Edits to a minibinder against a GIY-YIG nuclease family protein

The target is a GIY-YIG nuclease family protein from Bacteroidota.

Target sequence: MNCCYIIYSSKLKKFYTGITQENVENRIAMHNTSGYGNHYTSQGDDWTLFVVINCVSLSQAMKIEKHIKSMKSAQYIKNLQKYSEMRAKLLERYR

Starting binder sequence: MDDEYDYDYESPKDRLINELAELAMESGNPTVRALYPDIMATGDPDEDDLRRAIAAFRRLIAAW

Predicted complex (target, then binder):
Amino acid sequence: MNCCYIIYSSKLKKFYTGITQENVENRIAMHNTSGYGNHYTSQGDDWTLFVVINCVSLSQAMKIEKHIKSMKSAQYIKNLQKYSEMRAKLLERYR
Amino acid sequence: MDDEYDYDYESPKDRLINELAELAMESGNPTVRALYPDIMATGDPDEDDLRRAIAAFRRLIAAW
Repeated sequence: MNCCYIIYSSKLKKFYTGITQENVENRIAMHNTSGYGNHYTSQGDDWTLFVVINCVSLSQAMKIEKHIKSMKSAQYIKNLQKYSEMRAKLLERYR
Repeated sequence: MDDEYDYDYESPKDRLINELAELAMESGNPTVRALYPDIMATGDPDEDDLRRAIAAFRRLIAAW
């Protein structure tokens, strides 16, 4: 299992983009319990899944994560949630 | 290295991204609907790039 995921904290008003090869729910639970120590997400305890992009490889998930982070745009993240065509294009382009 | 984004913060770039997305996805024009995901997946367009894309999409829609 490989995915690129985006989580949101309403307390912090922040997005976080990550990747995982395991169950995304377990990954979110780790973020909410500060299981990664002093990490960007340790400031919040209410992270919820906003977008998931299921990938065929870890390499694809890493490329998609890099692109999403490079855009530095909350609106782009909102559009990724809203329009499936945008998620499909990422999967196609970053095979 | 991880980017932090305030969900409520809307940069000038974000306003242009939203305008372009609405134009592409809400107009009914199939050409701009197909082009927008390509543009946003390919690079990191700056504000001038986005303004040019908005103008181009408006012309394509008007000619449609």

None of these binders has been made or assayed, and all structures and outcomes are computed predictions.

Round 1 puts aspartate in place of Asn18, in the binder's first helix, and predicted binding is essentially unchanged. Aspartate still rests against the target's Gln75 but loses the hydrogen bond to it, which suggests that this bond matters little. The starting design remains the incumbent.

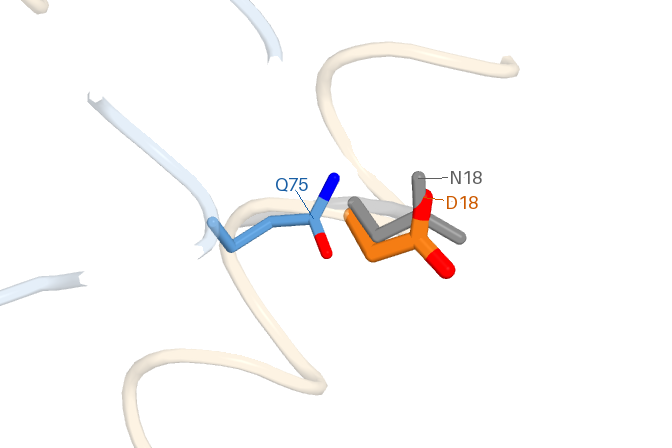
Aspartate in place of Asn18 beside target Gln75, with the old side chain in gray, the new one in orange and target residues in blue. The close-ups each come from a single predicted structure, whose polar contacts are dashed; the discussion ignores those that don't recur across predictions.

Round 2 tries alanine in place of Pro37, in the second helix, and underperforms in silico. Proline lies against target Glu85, Met86 and Lys89, whereas alanine no longer reaches Glu85, and binder Asp38 also stops packing against Lys89. The smaller side chain probably covers this patch less well.

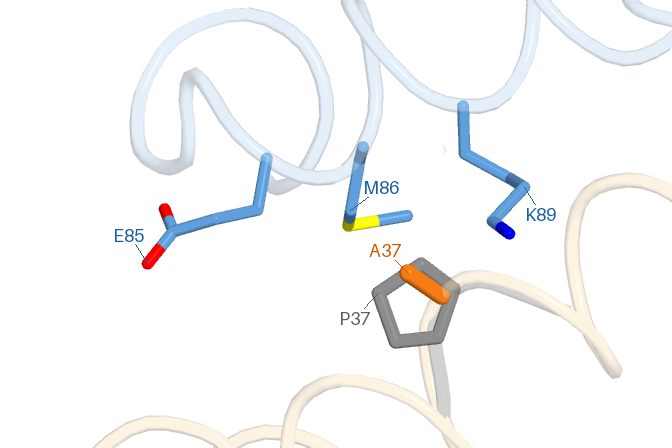
Alanine in place of Pro37, with target Glu85, Met86 and Lys89.

In round 3, tyrosine in place of Met40, in the second helix, is expected to hurt binding severely. The ring keeps methionine's contacts with target Tyr76 and Met86 and adds Met71, but the backbone hydrogen bond to target His67 disappears. Binder Asp38, Ala41 and Thr42 also lose their respective interactions with target Lys89, Tyr94 and Arg93. A bulky, rigid ring may keep this end of the helix from settling.

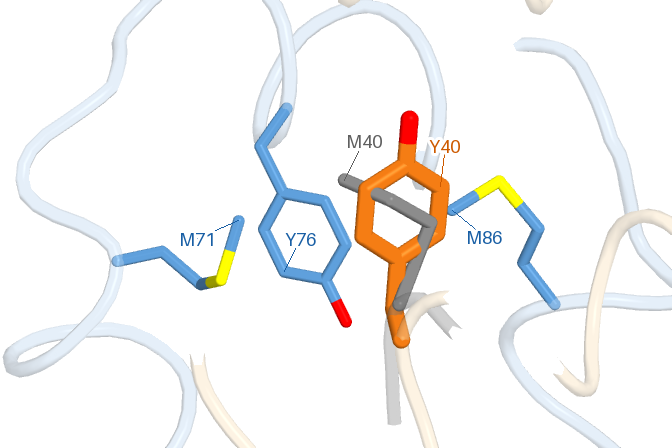
Tyrosine in place of Met40, with target Met71, Tyr76 and Met86.

Round 4 combines asparagine in place of Arg33 and aspartate in place of Ala41, both in the second helix, with glutamine in place of Gly43 in the following loop. The variant underperforms by a wide margin in silico. In the incumbent, Arg33 forms a salt bridge with target Glu85, Ala41 touches target Lys89 and bonds through its backbone to Tyr94, and Gly43 grazes target His67 and Met71. The variant cannot be placed reliably, so its contacts offer no explanation.

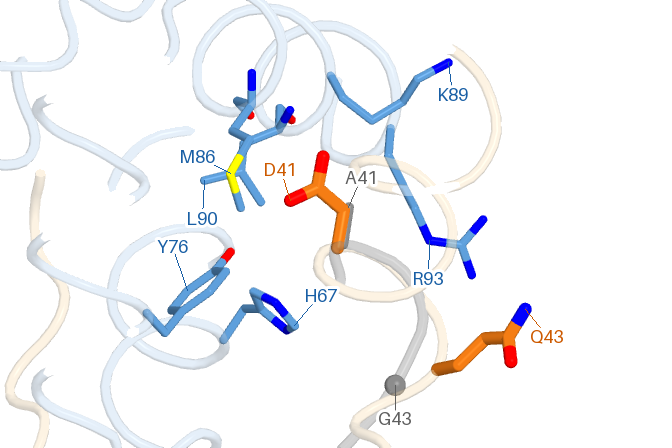
Aspartate in place of Ala41 and glutamine in place of Gly43, overlaid on the earlier pose, with target His67, Tyr76, Met86, Lys89, Leu90 and Arg93.

Round 5 has leucine in place of Tyr7 in the N-terminal loop, glutamine in place of Lys13 in the first helix, and histidine in place of Arg33. Together they are expected to hurt. Tyr7 contacts target Tyr8, Lys13, Phe15 and Lys78, while leucine only skims the surface, and the backbone hydrogen bonds from binder positions 5 and 7 to the target's strand are lost. Glutamine drops lysine's bond to the backbone of target Met71, and histidine trades the Glu85 salt bridge for a hydrogen bond and packing. Any of these could contribute.

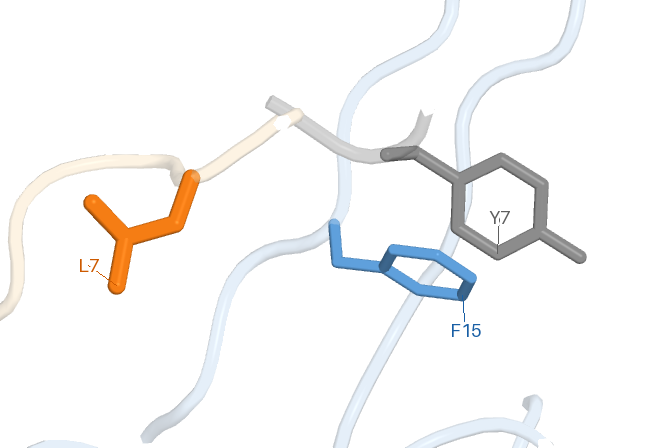
Leucine in place of Tyr7 near target Phe15, with the old binder overlaid on the new pose.

Round 6 introduces tyrosine in place of Asp3 in the N-terminal loop, with glutamate in place of Ala21 and aspartate in place of Glu26 in the first helix. The result is level with the incumbent in silico and is not kept. Tyr3 retains contact with target Lys69 and adds Tyr16. Glu21 gains a salt bridge to target Lys82 and a hydrogen bond to Tyr83, while Asp26 makes no lasting contact and binder Asn18 loses its bond to target Gln75. Added contacts evidently need not improve the prediction.

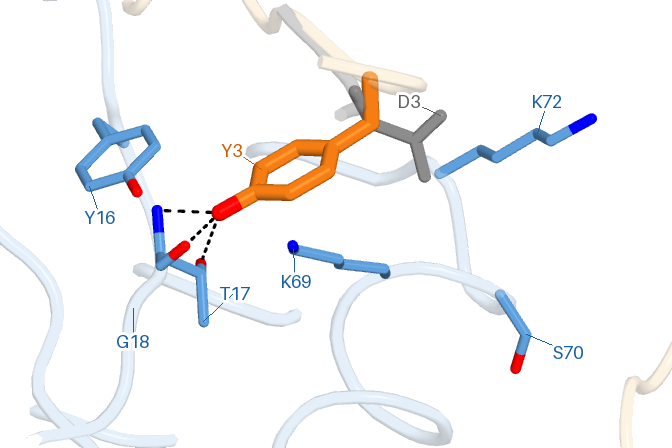
Tyrosine in place of Asp3, with target Tyr16, Thr17, Gly18, Lys69, Ser70 and Lys72.

Round 7, with alanine in place of Asp3, aspartate in place of Glu26 and alanine in place of Arg33, underperforms in silico. Position 3 lets go of target Lys69, the salt bridge to target Glu85 vanishes, and binder Thr42 leaves target Arg93. Since positions 3 and 26 change without net cost in round 6, the missing arginine is the likeliest cause, though it is not isolated.

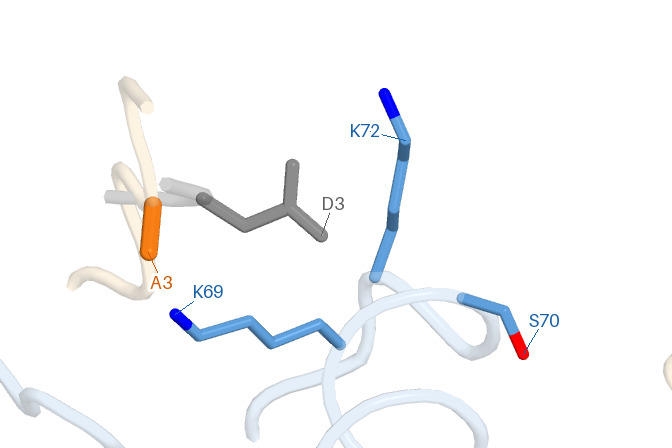
Alanine in place of Asp3, with target Lys69, Ser70 and Lys72.

Round 8 puts glutamate in place of Asp8 in the N-terminal loop, with methionine in place of Lys13 and glycine in place of Asp14 in the first helix. The set is expected to hurt binding. Glu8 preserves the salt bridge to the target's Lys13, but methionine cannot donate lysine's hydrogen bond to the backbone of target Met71. Glycine gives up aspartate's bond to target Ser73 and most of its contact with Gln75. The start of the helix plausibly loses its polar anchoring.

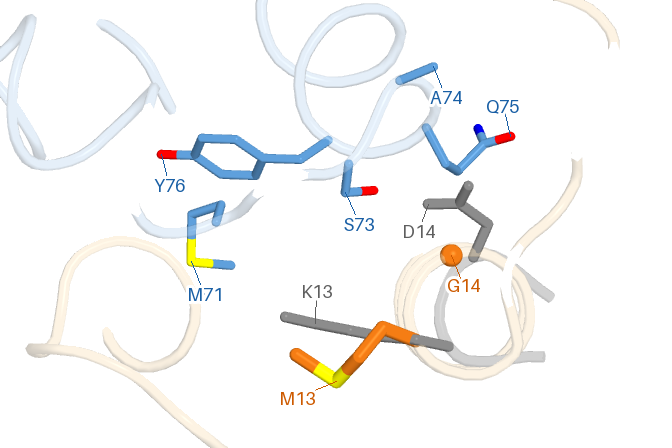
Glycine in place of Asp14 and methionine in place of Lys13, with target Met71, Ser73, Ala74, Gln75 and Tyr76.

In round 9, arginine in place of Thr42, at the end of the second helix, outperforms the incumbent in silico. Both side chains lie against target Arg93, and binder Met25 gains contact with target Glu85. Arginines can stack despite their like charges, but the contacts do not clearly explain the gain. The Arg42 design becomes the incumbent.

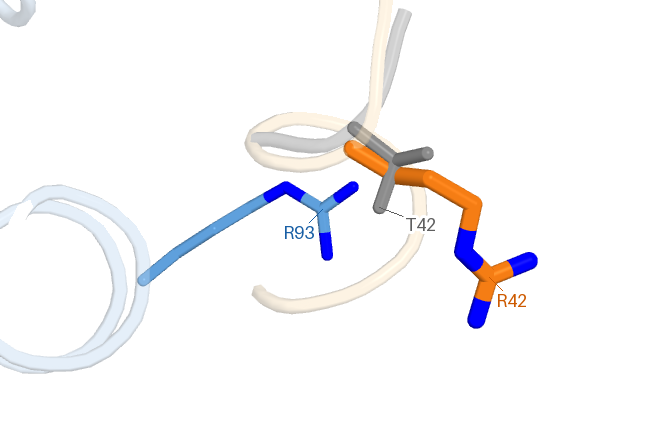
Arginine in place of Thr42, with target Arg93.

Round 10 pairs alanine in place of Tyr7 with aspartate in place of Asn18, and the pair is expected to help. Alanine keeps the backbone hydrogen bonds to target Lys13 and Lys78 and still touches Tyr8 and Phe15. Asp18 again loses the bond to target Gln75, while binder Glu4 leaves target Tyr40 and binder Asp8 loses its salt bridge. Asp18 alone is neutral in round 1, so alanine probably supplies the gain, perhaps by letting the backbone sit more easily against the strand. Both edits are carried forward.

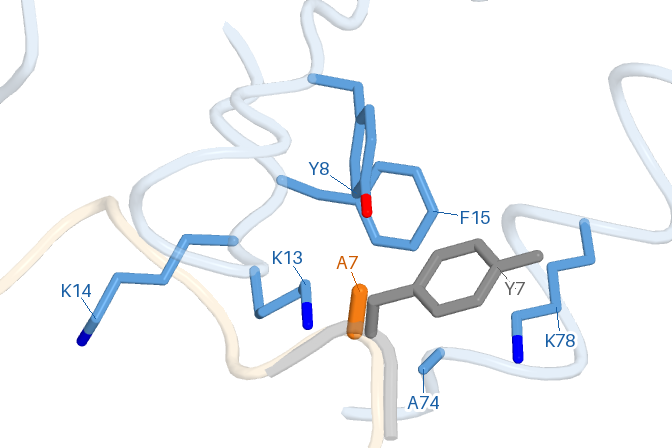
Alanine in place of Tyr7, with target Tyr8, Lys13, Lys14, Phe15, Ala74 and Lys78.

Round 11 tests phenylalanine in place of Tyr5 in the N-terminal loop, tyrosine in place of Arg33 and glutamate in place of Arg42. In silico, this variant underperforms. Phenylalanine keeps the backbone pairing with target Phe15 but, lacking a hydroxyl, loses the bond to the backbone of Lys72. Tyr33 offers target Glu85 a hydrogen bond instead of a salt bridge, and Glu42 touches target Arg93 without forming one, despite its opposite charge. The three effects cannot be separated.

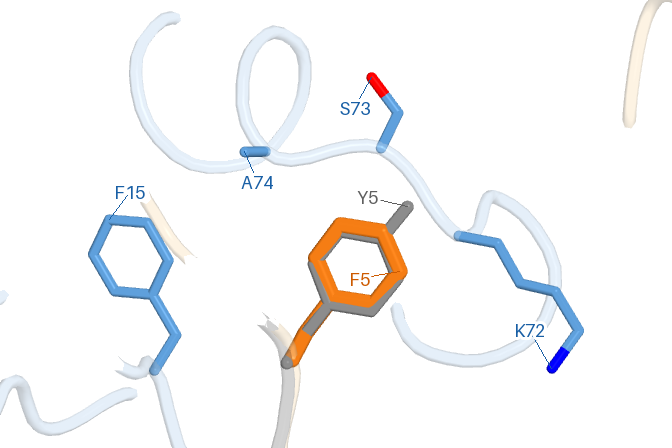
Phenylalanine in place of Tyr5, with target Phe15, Lys72, Ser73 and Ala74.

Round 12 brings histidine in place of Tyr5, tyrosine in place of Asp14 and lysine in place of Met25, and is expected to hurt greatly. The original residues engage the target around Phe15 and Lys72, at Ser73 and Gln75, and at Tyr83 and Glu85, respectively. No dependable binding arrangement emerges for the variant, possibly because separate parts of the interface are disturbed at once.

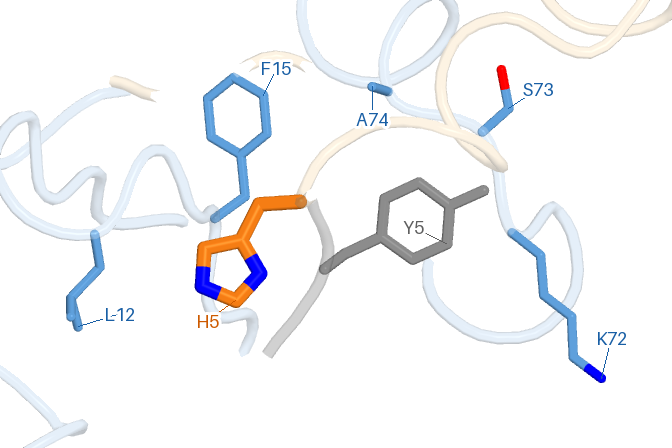
Histidine in place of Tyr5, overlaid on the earlier pose, with target Leu12, Phe15, Lys72, Ser73 and Ala74.

Round 13 uses valine in place of Asp14, asparagine in place of Glu26 and tyrosine in place of Met40. It underperforms heavily in silico, and the binder sits differently. Position 14 moves from target Ser73 and Gln75 to Tyr83, Glu85 and Met86, while position 40 moves from target His67, Tyr76 and Met86 to Gln75 and Asn79. Position 26 loses its polar links to target Lys82 and Tyr83. The shift is consistent with Asp14 and Met40 helping to set the orientation.

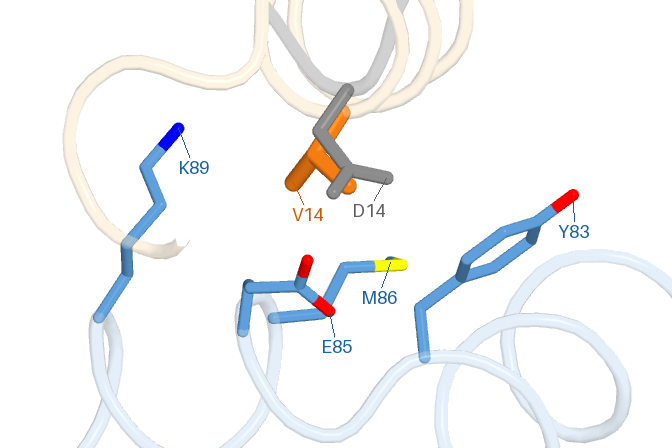
Valine in place of Asp14, with the old binder overlaid on the new pose and target Tyr83, Glu85, Met86 and Lys89 drawn.

Round 14 puts asparagine in place of Asp6, leucine in place of Pro37 and leucine in place of Pro45, a combination that outperforms in silico. In the loops, position 6 stays marginal and position 45 loses contact with target Met71. Leu37 covers target Glu85, Met86 and Lys89, as proline does. Binder Asp14 and Ala41 gain hydrogen bonds to target Ala74 and His67, respectively, while losses include binder Tyr36's bond to target Asn79 and Met40's contact with target Met86. Leucine may suit the second helix better than proline, but no edit is isolated. All three enter the incumbent.

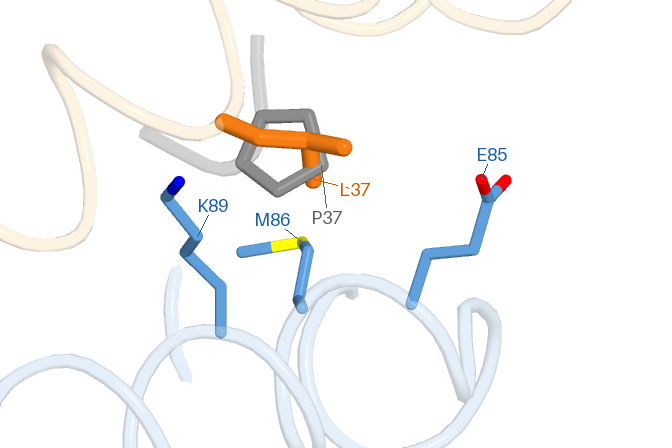
Leucine in place of Pro37, with target Glu85, Met86 and Lys89.

In round 15, valine in place of Glu26 makes no appreciable difference to predicted binding. The hydrogen bond to target Tyr83 goes, and binder Met40 regains contact with target Met86. That bond appears dispensable, and the incumbent stands.

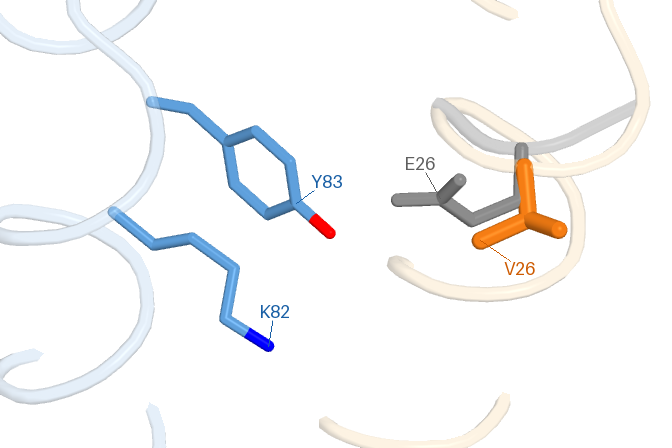
Valine in place of Glu26, with target Lys82 and Tyr83.

Round 16 tries asparagine in place of Asp2 and glycine in place of Asn6, and is expected neither to help nor to hurt. These loop positions at most brush the target before and after, which probably explains the indifference. Neither edit is kept.

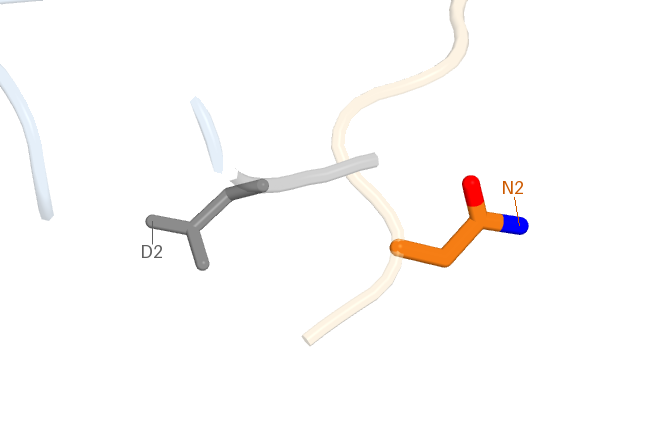
Asparagine in place of Asp2, with the old binder overlaid on the new pose and no target residue near enough to draw.

The best design is that of round 14, which far outperforms the start in silico and has a confidently predicted interface. It carries Asn6, Ala7, Asp18, Leu37, Arg42 and Leu45.

Final binder sequence: MDDEYNADYESPKDRLIDELAELAMESGNPTVRALYLDIMARGDLDEDDLRRAIAAFRRLIAAW

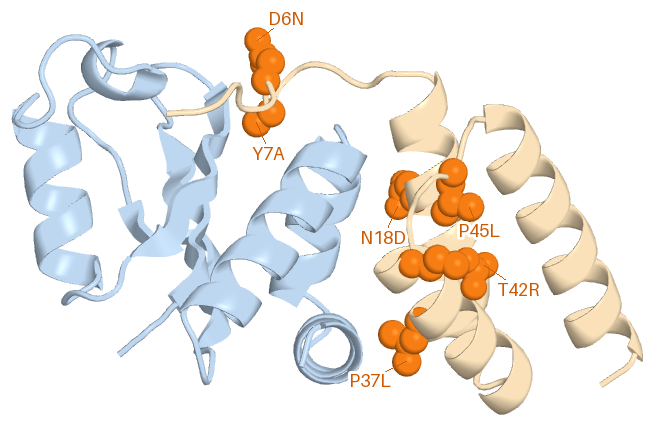
The final complex, with the target in pale blue, the binder in pale orange and side chains that differ from the start as orange spheres.

The predictions favor a binder whose N-terminal loop pairs its backbone with the target's strand at Lys13 and Phe15, with tyrosine at position 5 and a small residue, alanine, at 7. In the first helix they favor the binder's Lys13 and Asp14 as hydrogen-bonding partners for the target stretch from Met71 to Gln75. The second helix does best with arginine at 33 opposite target Glu85, a nonpolar side chain larger than alanine at 37, flexible methionine at 40, alanine at 41 with its backbone near target His67 and Tyr94, and arginine at 42 against target Arg93. Of these preferences, only those at 37, 40 and 42 have support from single edits.

Binder positions 2, 6, 18 and 26 appear tolerant of the changes tried. The predictions argue against tyrosine at 40 and alanine at 37 and, less directly, against replacing Asp14 or Arg33 or loosening the loop's backbone pairing.